Target, a response regulator from unclassified Betaproteobacteria (possibly one domain of it): MQDERSPLHAASEGAARRAVKGKLRVLIADDDRDMVATLAAILNDEGHTVREVYRGTEVLRLIEQFDPDVALVDIGMPGMSGYDVAREVRETHDKRPMLIAITGWKKPSDRILARLVGFDHHLPKPFEARDLLNLLDPVAASGASSGTR

Starting nanobody, numbered sequentially rather than by an antibody scheme: QVQLVESGGGLVQAGDSLRLSCAASGRTSGLYFAGWFRQALGKEREFVAVINLGLGRTYYTDSVKGRFTISRDNAKNTVYLQMNSLKPEDTAVYYCARVDTDYIDQIFSTEGVHYWGQGTQVTVSS

In silico complex, binder last:
């Protein structure tokens, strides 16, 4: 289990050490353990703090416990779909975290549906780590991270 | 059971505006999406607009983007369609709809709609 950490000091120091990037708290919700482990390693390498979740039913609890800046959510998780997860999160957290849908990307309407349900962005599978990092860069640079509660 | 009642239709001139209302009564929990469809004479019923009742996020069919605005007043259980710059092609019976989240992937087709209103006629003369 990953230790819960507040990167308050690290985010400030990270912004100073990286002219345009801060440190983010990233939740990854996907039942594909190999992909999650790979993404977590890459994000940790970039200075982000990562927490992993493998079941949709745990996402809201971990959002409240971990207080992420960003949550990546697999639409296709068994049991509770990513659409249901987004709805539950947005019923209690209308702006933060930023929600990124990870989709099997078949049709243009899937992007529209994810947005309607409450996601802010989405990444079609398969995606490269750079695609994810490009979505995160504006969040870290803008100060949209959770410096305040 | 949910009942949906549209109002606000009528006969107007091209270029005019019209506002449709759809009041819902009954148990509406679990029906997080509301929308409008329309059916011109001799045509199939087609999607016009949808709104997420909680978040207020919207989507429109291309032919009405920039002219129509869907909105809601959750306290009144009412959804509106503001129709500006009306064209003769907008002539149709307009139906409000409620969609269950279990059918959200069908929201743009009649098959995904759980509850329909009775319809209100909009006629736009040139």
């Amino acid at each position: 289990m990953q230790d819960e950490r507040s990167p308050l000091h690290a985010a400030s120091e990270g912004a100073a050490r990286r002219a345009v990037k801060g440190k983010l708290r990233v939740l990854i919700a996907d039942d594909d353990r190999d992909m999650v482990a790979t993404l977590a390693a890459i994000l940790n390498d970039e200075g982000h703090t990562v927490r992993e979740v493998y079941r949709g039913t745990e996402v809201l609890r971990l959002i409240e416990q971990f207080d992420p800046d960003v949550a990546l959510v697999d639409i296709g998780m068994p049991g509770m779909s990513g659409y249901d997860v987004a709805r539950e999160v947005r019923e209690t957290h209308d702006k933060r975290p930023m929600l990124i849908a990870i989709t099997g990307w078949k049709k243009p309407s899937d992007r529209i549906l994810a947005r309607l349900v409450g996601f802010d962005h989405h990444l079609p599978k398969p995606f490269e780590a750079r695609d994810l990092l490009n979505l995160l860069d504006p969040v870290a640079a803008s100060g949209a991270s959770s410096g305040t509660r | 059971q949910v009942q949906l009642v549209e109002s606000g239709g009528g006969l107007v001139q091209a270029g005019d505006s019209l506002r449709l209302s759809c009041a819902a009564s009954g148990r509406t929990s679990g029906l997080y999406f509301a929308g409008w469809f329309r059916q011109a004479l001799g045509k199939e019923r087609e999607f016009v607009a949808v709104i997420n009742l909680g978040l207020g996020r919207t989507y429109y069919t291309d032919s009405v983007k920039g002219r129509f605005t869907i909105s809601r007043d959750n306290a009144k259980n009412t959804v509106y369609l503001q129709m500006n710059s009306l064209k003769p092609e907008d002539t149709a019976v307009y139906y409000c709809a409620r969609v269950d989240t279990d059918y959200i992937d069908q929201i743009f087709s009649t098959e995904g709609v759980h509850y329909w209103g009775q319809g209100t006629q909009v006629t736009v003369s040139s």

The site was a largely helical surface where the target's hydrophobic I112, L113, L116 and V117 lay among charged residues. Side chains from all three of the nanobody's CDR loops packed there, and CDR2 also hydrogen-bonded to the target's backbone. All structures and binding outcomes here are predictions from modeled interfaces, not measurements. Mutations always name nanobody residues.

## Step 1: L55→I, R57→Q, F108→H

In CDR2, L55 lay against target R90, while R57 hydrogen-bonded to the backbone of target R115 and F119 and formed a salt bridge with D120. In CDR3, F108 covered target S109, L113 and L116.

The variant was predicted to bind far worse, and the starting design remained the parent sequence. No reliable complex emerged. Removing a charged anchor and making a hydrophobic contact more polar could both have contributed.

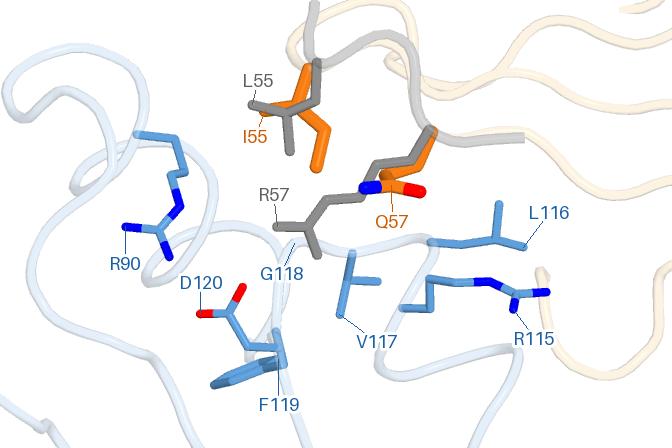
R57→Q and L55→I near target R90, R115, F119 and D120, with old side chains gray, new ones orange and target residues blue. The close-ups each come from a single predicted structure, whose polar contacts are dashed; some don't hold up in repeat predictions, and the text doesn't count them.

## Step 2: Y32→W, F33→I, T58→Q

In CDR1, Y32 touched target R87, and F33 touched target L116 and V117. The backbone of CDR2's T58 hydrogen-bonded to target R115.

The set was predicted to be neutral and was not kept. I33 reached only target L116, but the larger W32 added V117, perhaps compensating. Q58 retained the hydrogen bond, which used its main chain.

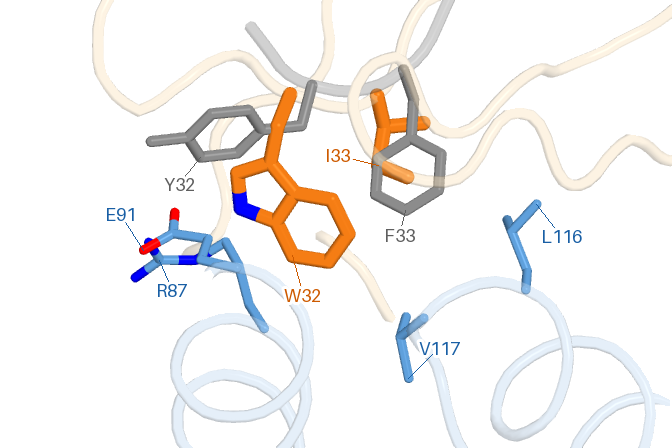
Y32→W and F33→I with target R87, E91, L116 and V117.

## Step 3: R57→Y, Y59→A

Both mutations fell in CDR2, replacing R57's polar network and the Y59 ring that rested on target I112 and L116.

Predicted binding was worse, so the parent sequence stood. Y57 still packed against target L116 and G118 but made neither the salt bridge nor the backbone hydrogen bonds, and A59 hardly reached the surface. Either loss could explain the decline.

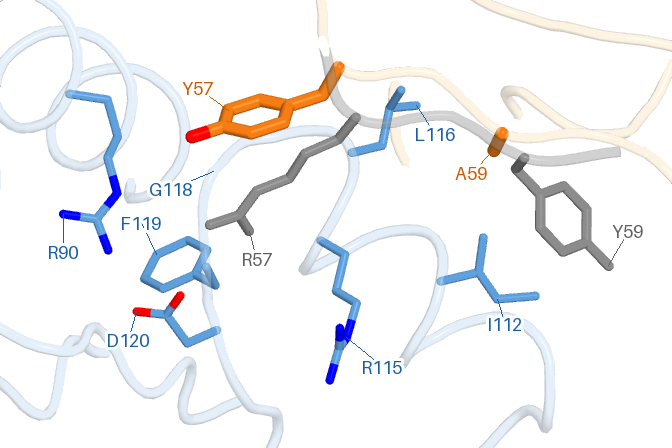
R57→Y and Y59→A with target I112, R115, L116, F119 and D120.

## Step 4: L31→K, D105→R

L31 in CDR1 had no persistent contact, and D105 in CDR3 only grazed target L113.

This pair was predicted to be beneficial and entered the parent sequence. R105 packed on target Y83 and formed a salt bridge with D110, while K31 stayed unengaged. A long, positive side chain plausibly suited this aromatic and acidic spot, although the mutations were not tested separately. Elsewhere, nanobody Y32 left target R87, and nanobody D102 approached the like-charged target D84.

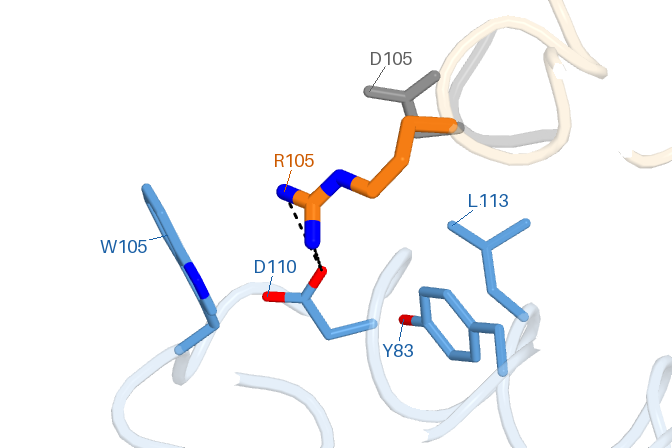
D105→R with target Y83, W105, D110 and L113.

## Step 5: Y32→G, T101→L, I104→L

Y32 now lacked a stable contact. In CDR3, T101 brushed target R87, and I104 packed on target Y83, L113 and V117.

The variant was predicted to bind better and became the parent sequence. L101 settled against target R87, whose long aliphatic stem can accommodate a leucine, while L104 made only light contact. Nanobody K31 gained a salt bridge with target E91, and D102 moved clear of target D84. The benefit may therefore have come partly from the loops resettling.

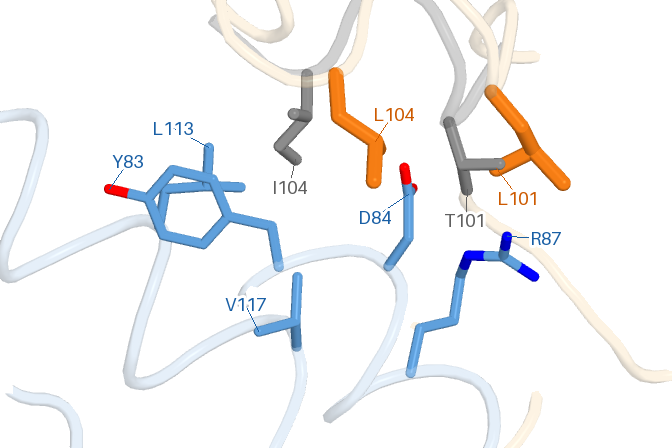
I104→L and T101→L with target Y83, D84, R87, L113 and V117.

## Step 6: L55→T, I107→A

L55 rested on target R90, and I107 in CDR3 now rested on target L113.

The pair was predicted to be highly damaging and was dropped. The complex could not be modeled with confidence, possibly because both mutations trimmed hydrophobic contacts.

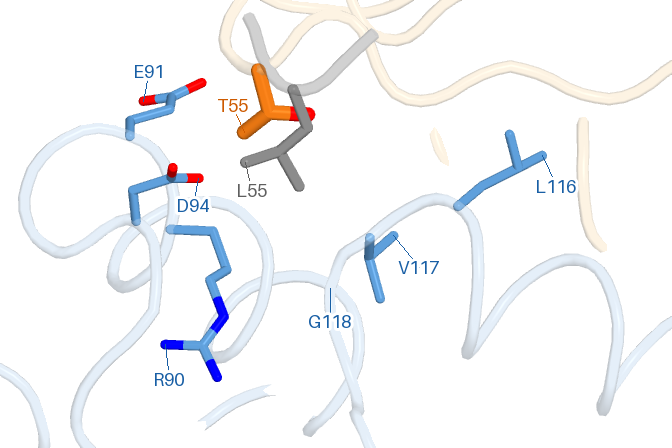
L55→T with target R90, E91, D94 and L116 to G118.

## Step 7: L55→H, Y59→S, L101→I

The old residues contacted target R90 (L55), I112 and L116 (Y59), and R87 (L101).

Binding was predicted to be much worse, leaving the parent sequence in place. With no dependable pose the cause was uncertain, though serine could hardly have covered the hydrophobic surface beneath Y59.

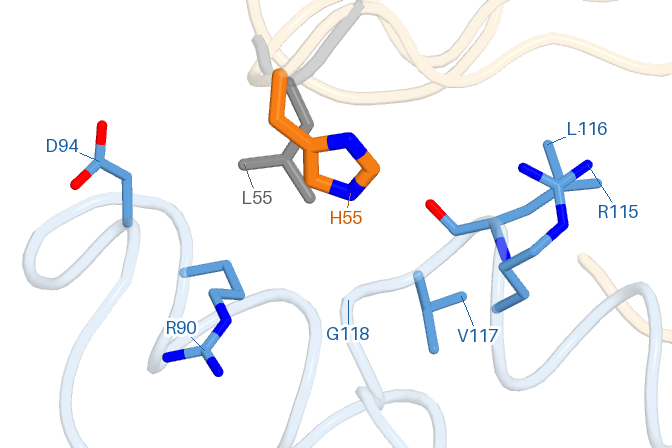
L55→H, with the variant laid onto the parent's pose, near target R90, D94 and R115 to G118.

## Step 8: L55→I, Y103→L, I107→F

L55 and I107 packed on target R90 and L113 respectively, while CDR3's Y103 had no lasting contact.

These mutations were predicted to be deleterious and were not retained. I55 still touched target R90, but neither L103 nor F107 engaged. Nanobody K31 lost target E91 and F108 lost target L116, suggesting a disturbance beyond the mutated positions.

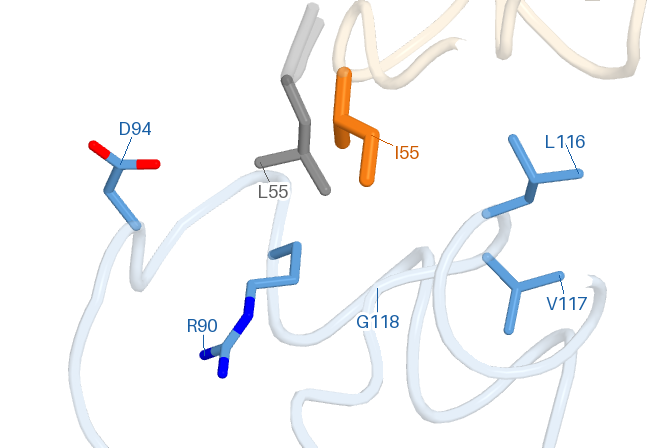
L55→I with target R90, D94 and L116 to G118.

## Step 9: F33→V, T58→W

F33 spanned target L116 and V117, and T58 bonded through its backbone to target R115.

The variant was predicted to bind far worse and was discarded. W58 kept the bond, but V33 reached only target L116, from which nanobody Y59 and F108 both withdrew. Weaker packing around that leucine was a plausible cause.

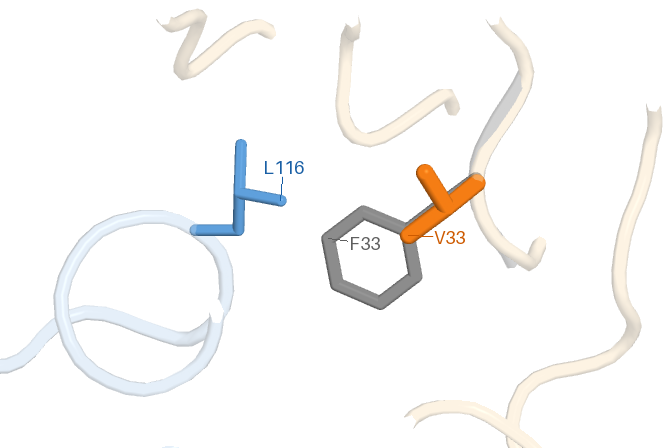
F33→V beside target L116, with the old binder laid onto the new pose.

## Step 10: K31→L, L101→D, S109→T

K31 paired with target E91, and L101 packed on target R87. The nanobody's own S109, in CDR3, made no regular contact.

The combination was predicted to be damaging, and the parent sequence was kept. D101 formed a salt bridge with target R87, but L31 and T109 were unengaged and nanobody I107 left target L113. The new ion pair apparently did not repay the losses.

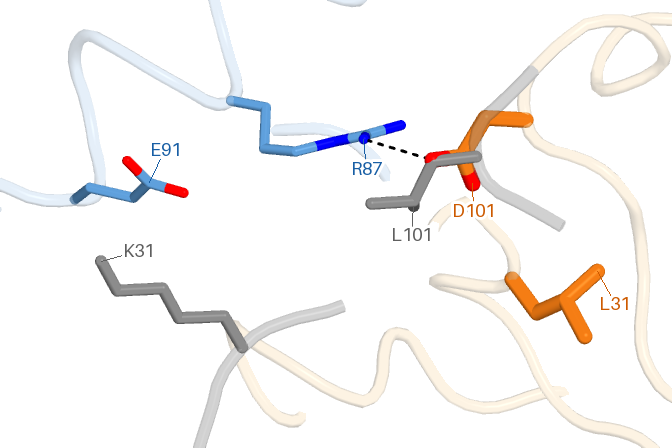
L101→D and K31→L with target R87 and E91.

## Step 11: G54→A, Q106→L, I107→F

Neither G54 in CDR2 nor Q106 in CDR3 consistently touched the target, whereas I107 met target L113.

A large drop in binding was predicted, so none was carried forward. A54 and L106 remained unengaged, F107 lay on target S109 instead, and nanobody R105 lost contact with target W105. The bulky ring may have displaced CDR3, or alanine may have restricted CDR2.

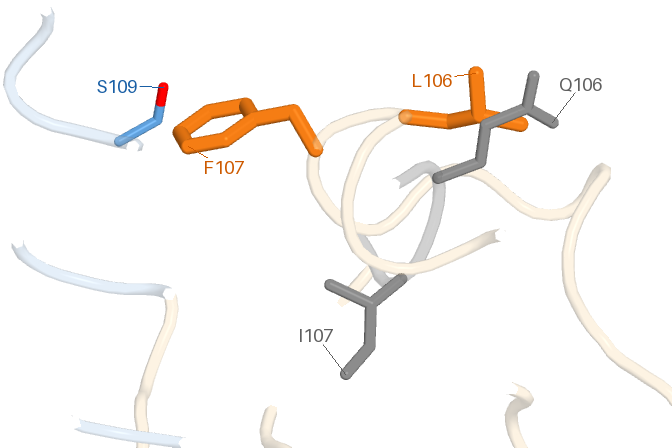
I107→F and Q106→L near target S109, with the old binder laid onto the new pose.

## Step 12: V50→L, F108→Y

V50 in CDR2 touched target L116, as did F108, which also met target S109 and I112.

The pair was predicted to be strongly deleterious and was set aside. No trustworthy pose was found. Both replacements were slightly larger, so crowding around target L116 was one possibility.

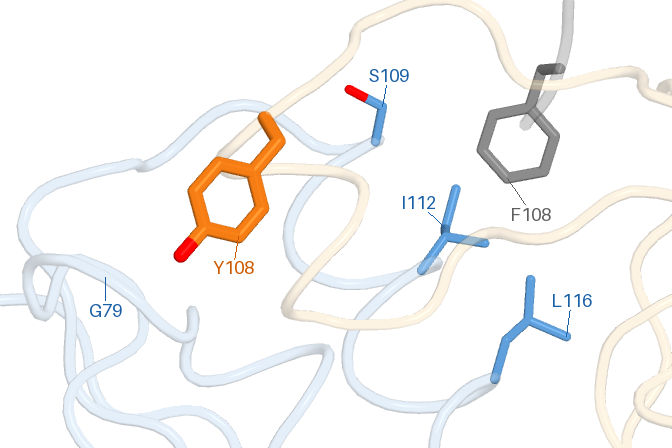
F108→Y, with the variant laid onto the parent's pose, near target G79, S109, I112 and L116.

## Step 13: L55→I, I107→F

These mutations again replaced the residues contacting target R90 and L113, this time leaving Y103 intact.

The variant was predicted to bind far worse, and the parent sequence held. I55 kept its contact, but F107 found none. Nanobody F108 lost target I112 and L116, L101 traded target R87 for Y83, and K31 neared the like-charged R87. The contacts did not clearly explain why this fared worse than step 8.

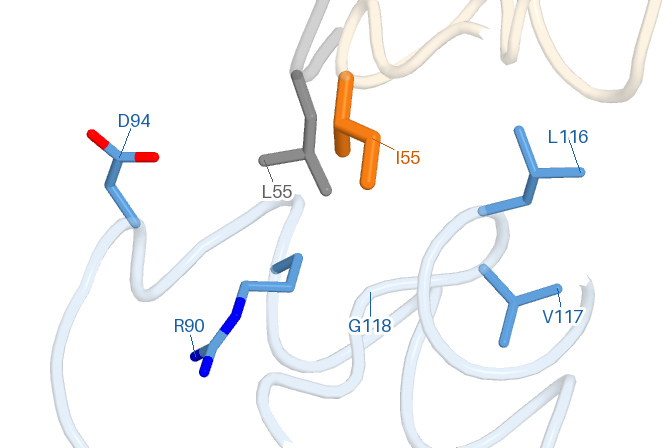
L55→I near target R90, D94, L116, V117 and G118.

## Step 14: F33→M, T58→R

F33 packed on target L116 and V117, while T58 held its backbone bond to target R115.

Predicted binding was worse, and neither mutation was adopted. M33 preserved both contacts, but R58 lost the bond and only skimmed target L116. An arginine beside target R115 may have been unfavorable, or flexible methionine may have packed less firmly than the ring.

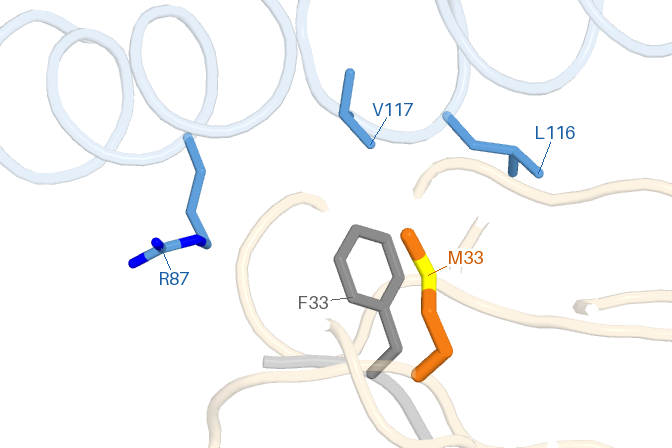
F33→M with target R87, L116 and V117.

## Step 15: F33→L, I107→F, F108→L

Together, the old residues covered target S109, I112, L113, L116 and V117.

The set was predicted to be severely damaging and was not kept. L33 and F107 made no sustained contact, and L108 touched only target I112. Hydrophobicity alone seemed insufficient without the matching shapes.

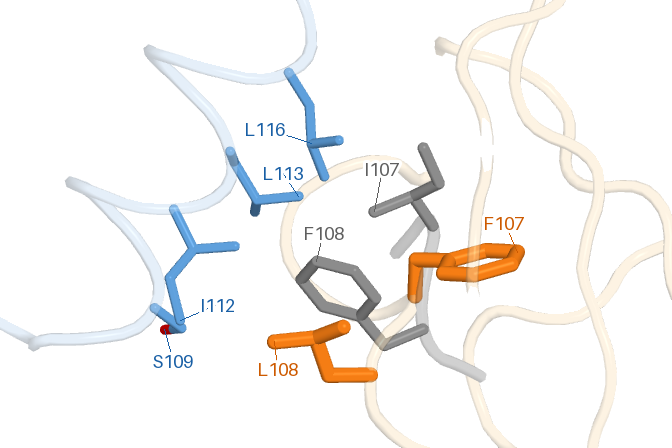
F108→L and I107→F with target S109, I112, L113 and L116.

## What the predictions favor

The best design came from step 5 and carried L31→K, Y32→G, T101→L, I104→L and D105→R. It was predicted to bind far better than the start, with a confidently modeled interface.

Final sequence: QVQLVESGGGLVQAGDSLRLSCAASGRTSGKGFAGWFRQALGKEREFVAVINLGLGRTYYTDSVKGRFTISRDNAKNTVYLQMNSLKPEDTAVYYCARVDLDYLRQIFSTEGVHYWGQGTQVTVSS

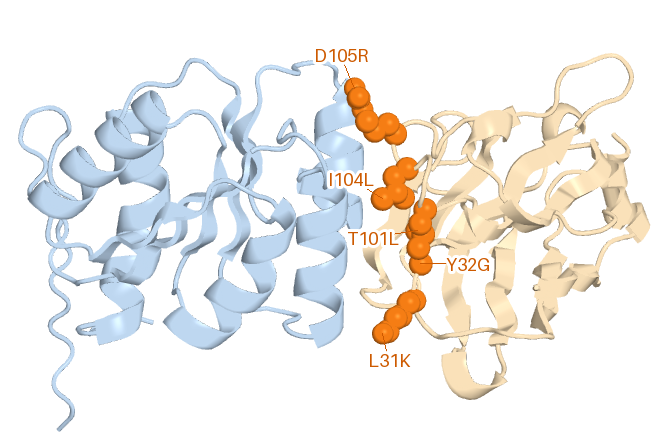
The final complex, with the target pale blue, the nanobody pale orange and side chains that differ from the start as orange spheres.

The predictions favor close hydrophobic packing around target L116, supplied by the nanobody's aromatic F33, Y59 and F108 and compact V50, with aliphatic I107 on target L113. They also favor CDR2's polar anchors: N52 and R57 bonding to the target backbone, R57 pairing with target D120, and T58's backbone bonding to target R115.

Around that core, the preferred nanobody residues were leucines at 55 and 101 against target R90 and R87, lysine at 31 opposite target E91, and arginine at 105 against target Y83 and W105. The last no longer bridged to target D110 in the final model.

Every variant that replaced L55, R57, Y59, I107 or F108 was predicted to bind worse, so the models argue against shrinking these side chains, stripping R57's charge or placing phenylalanine at 107, even where a swap looks conservative. Because mutations always came in groups, these preferences remain inferences rather than isolated effects.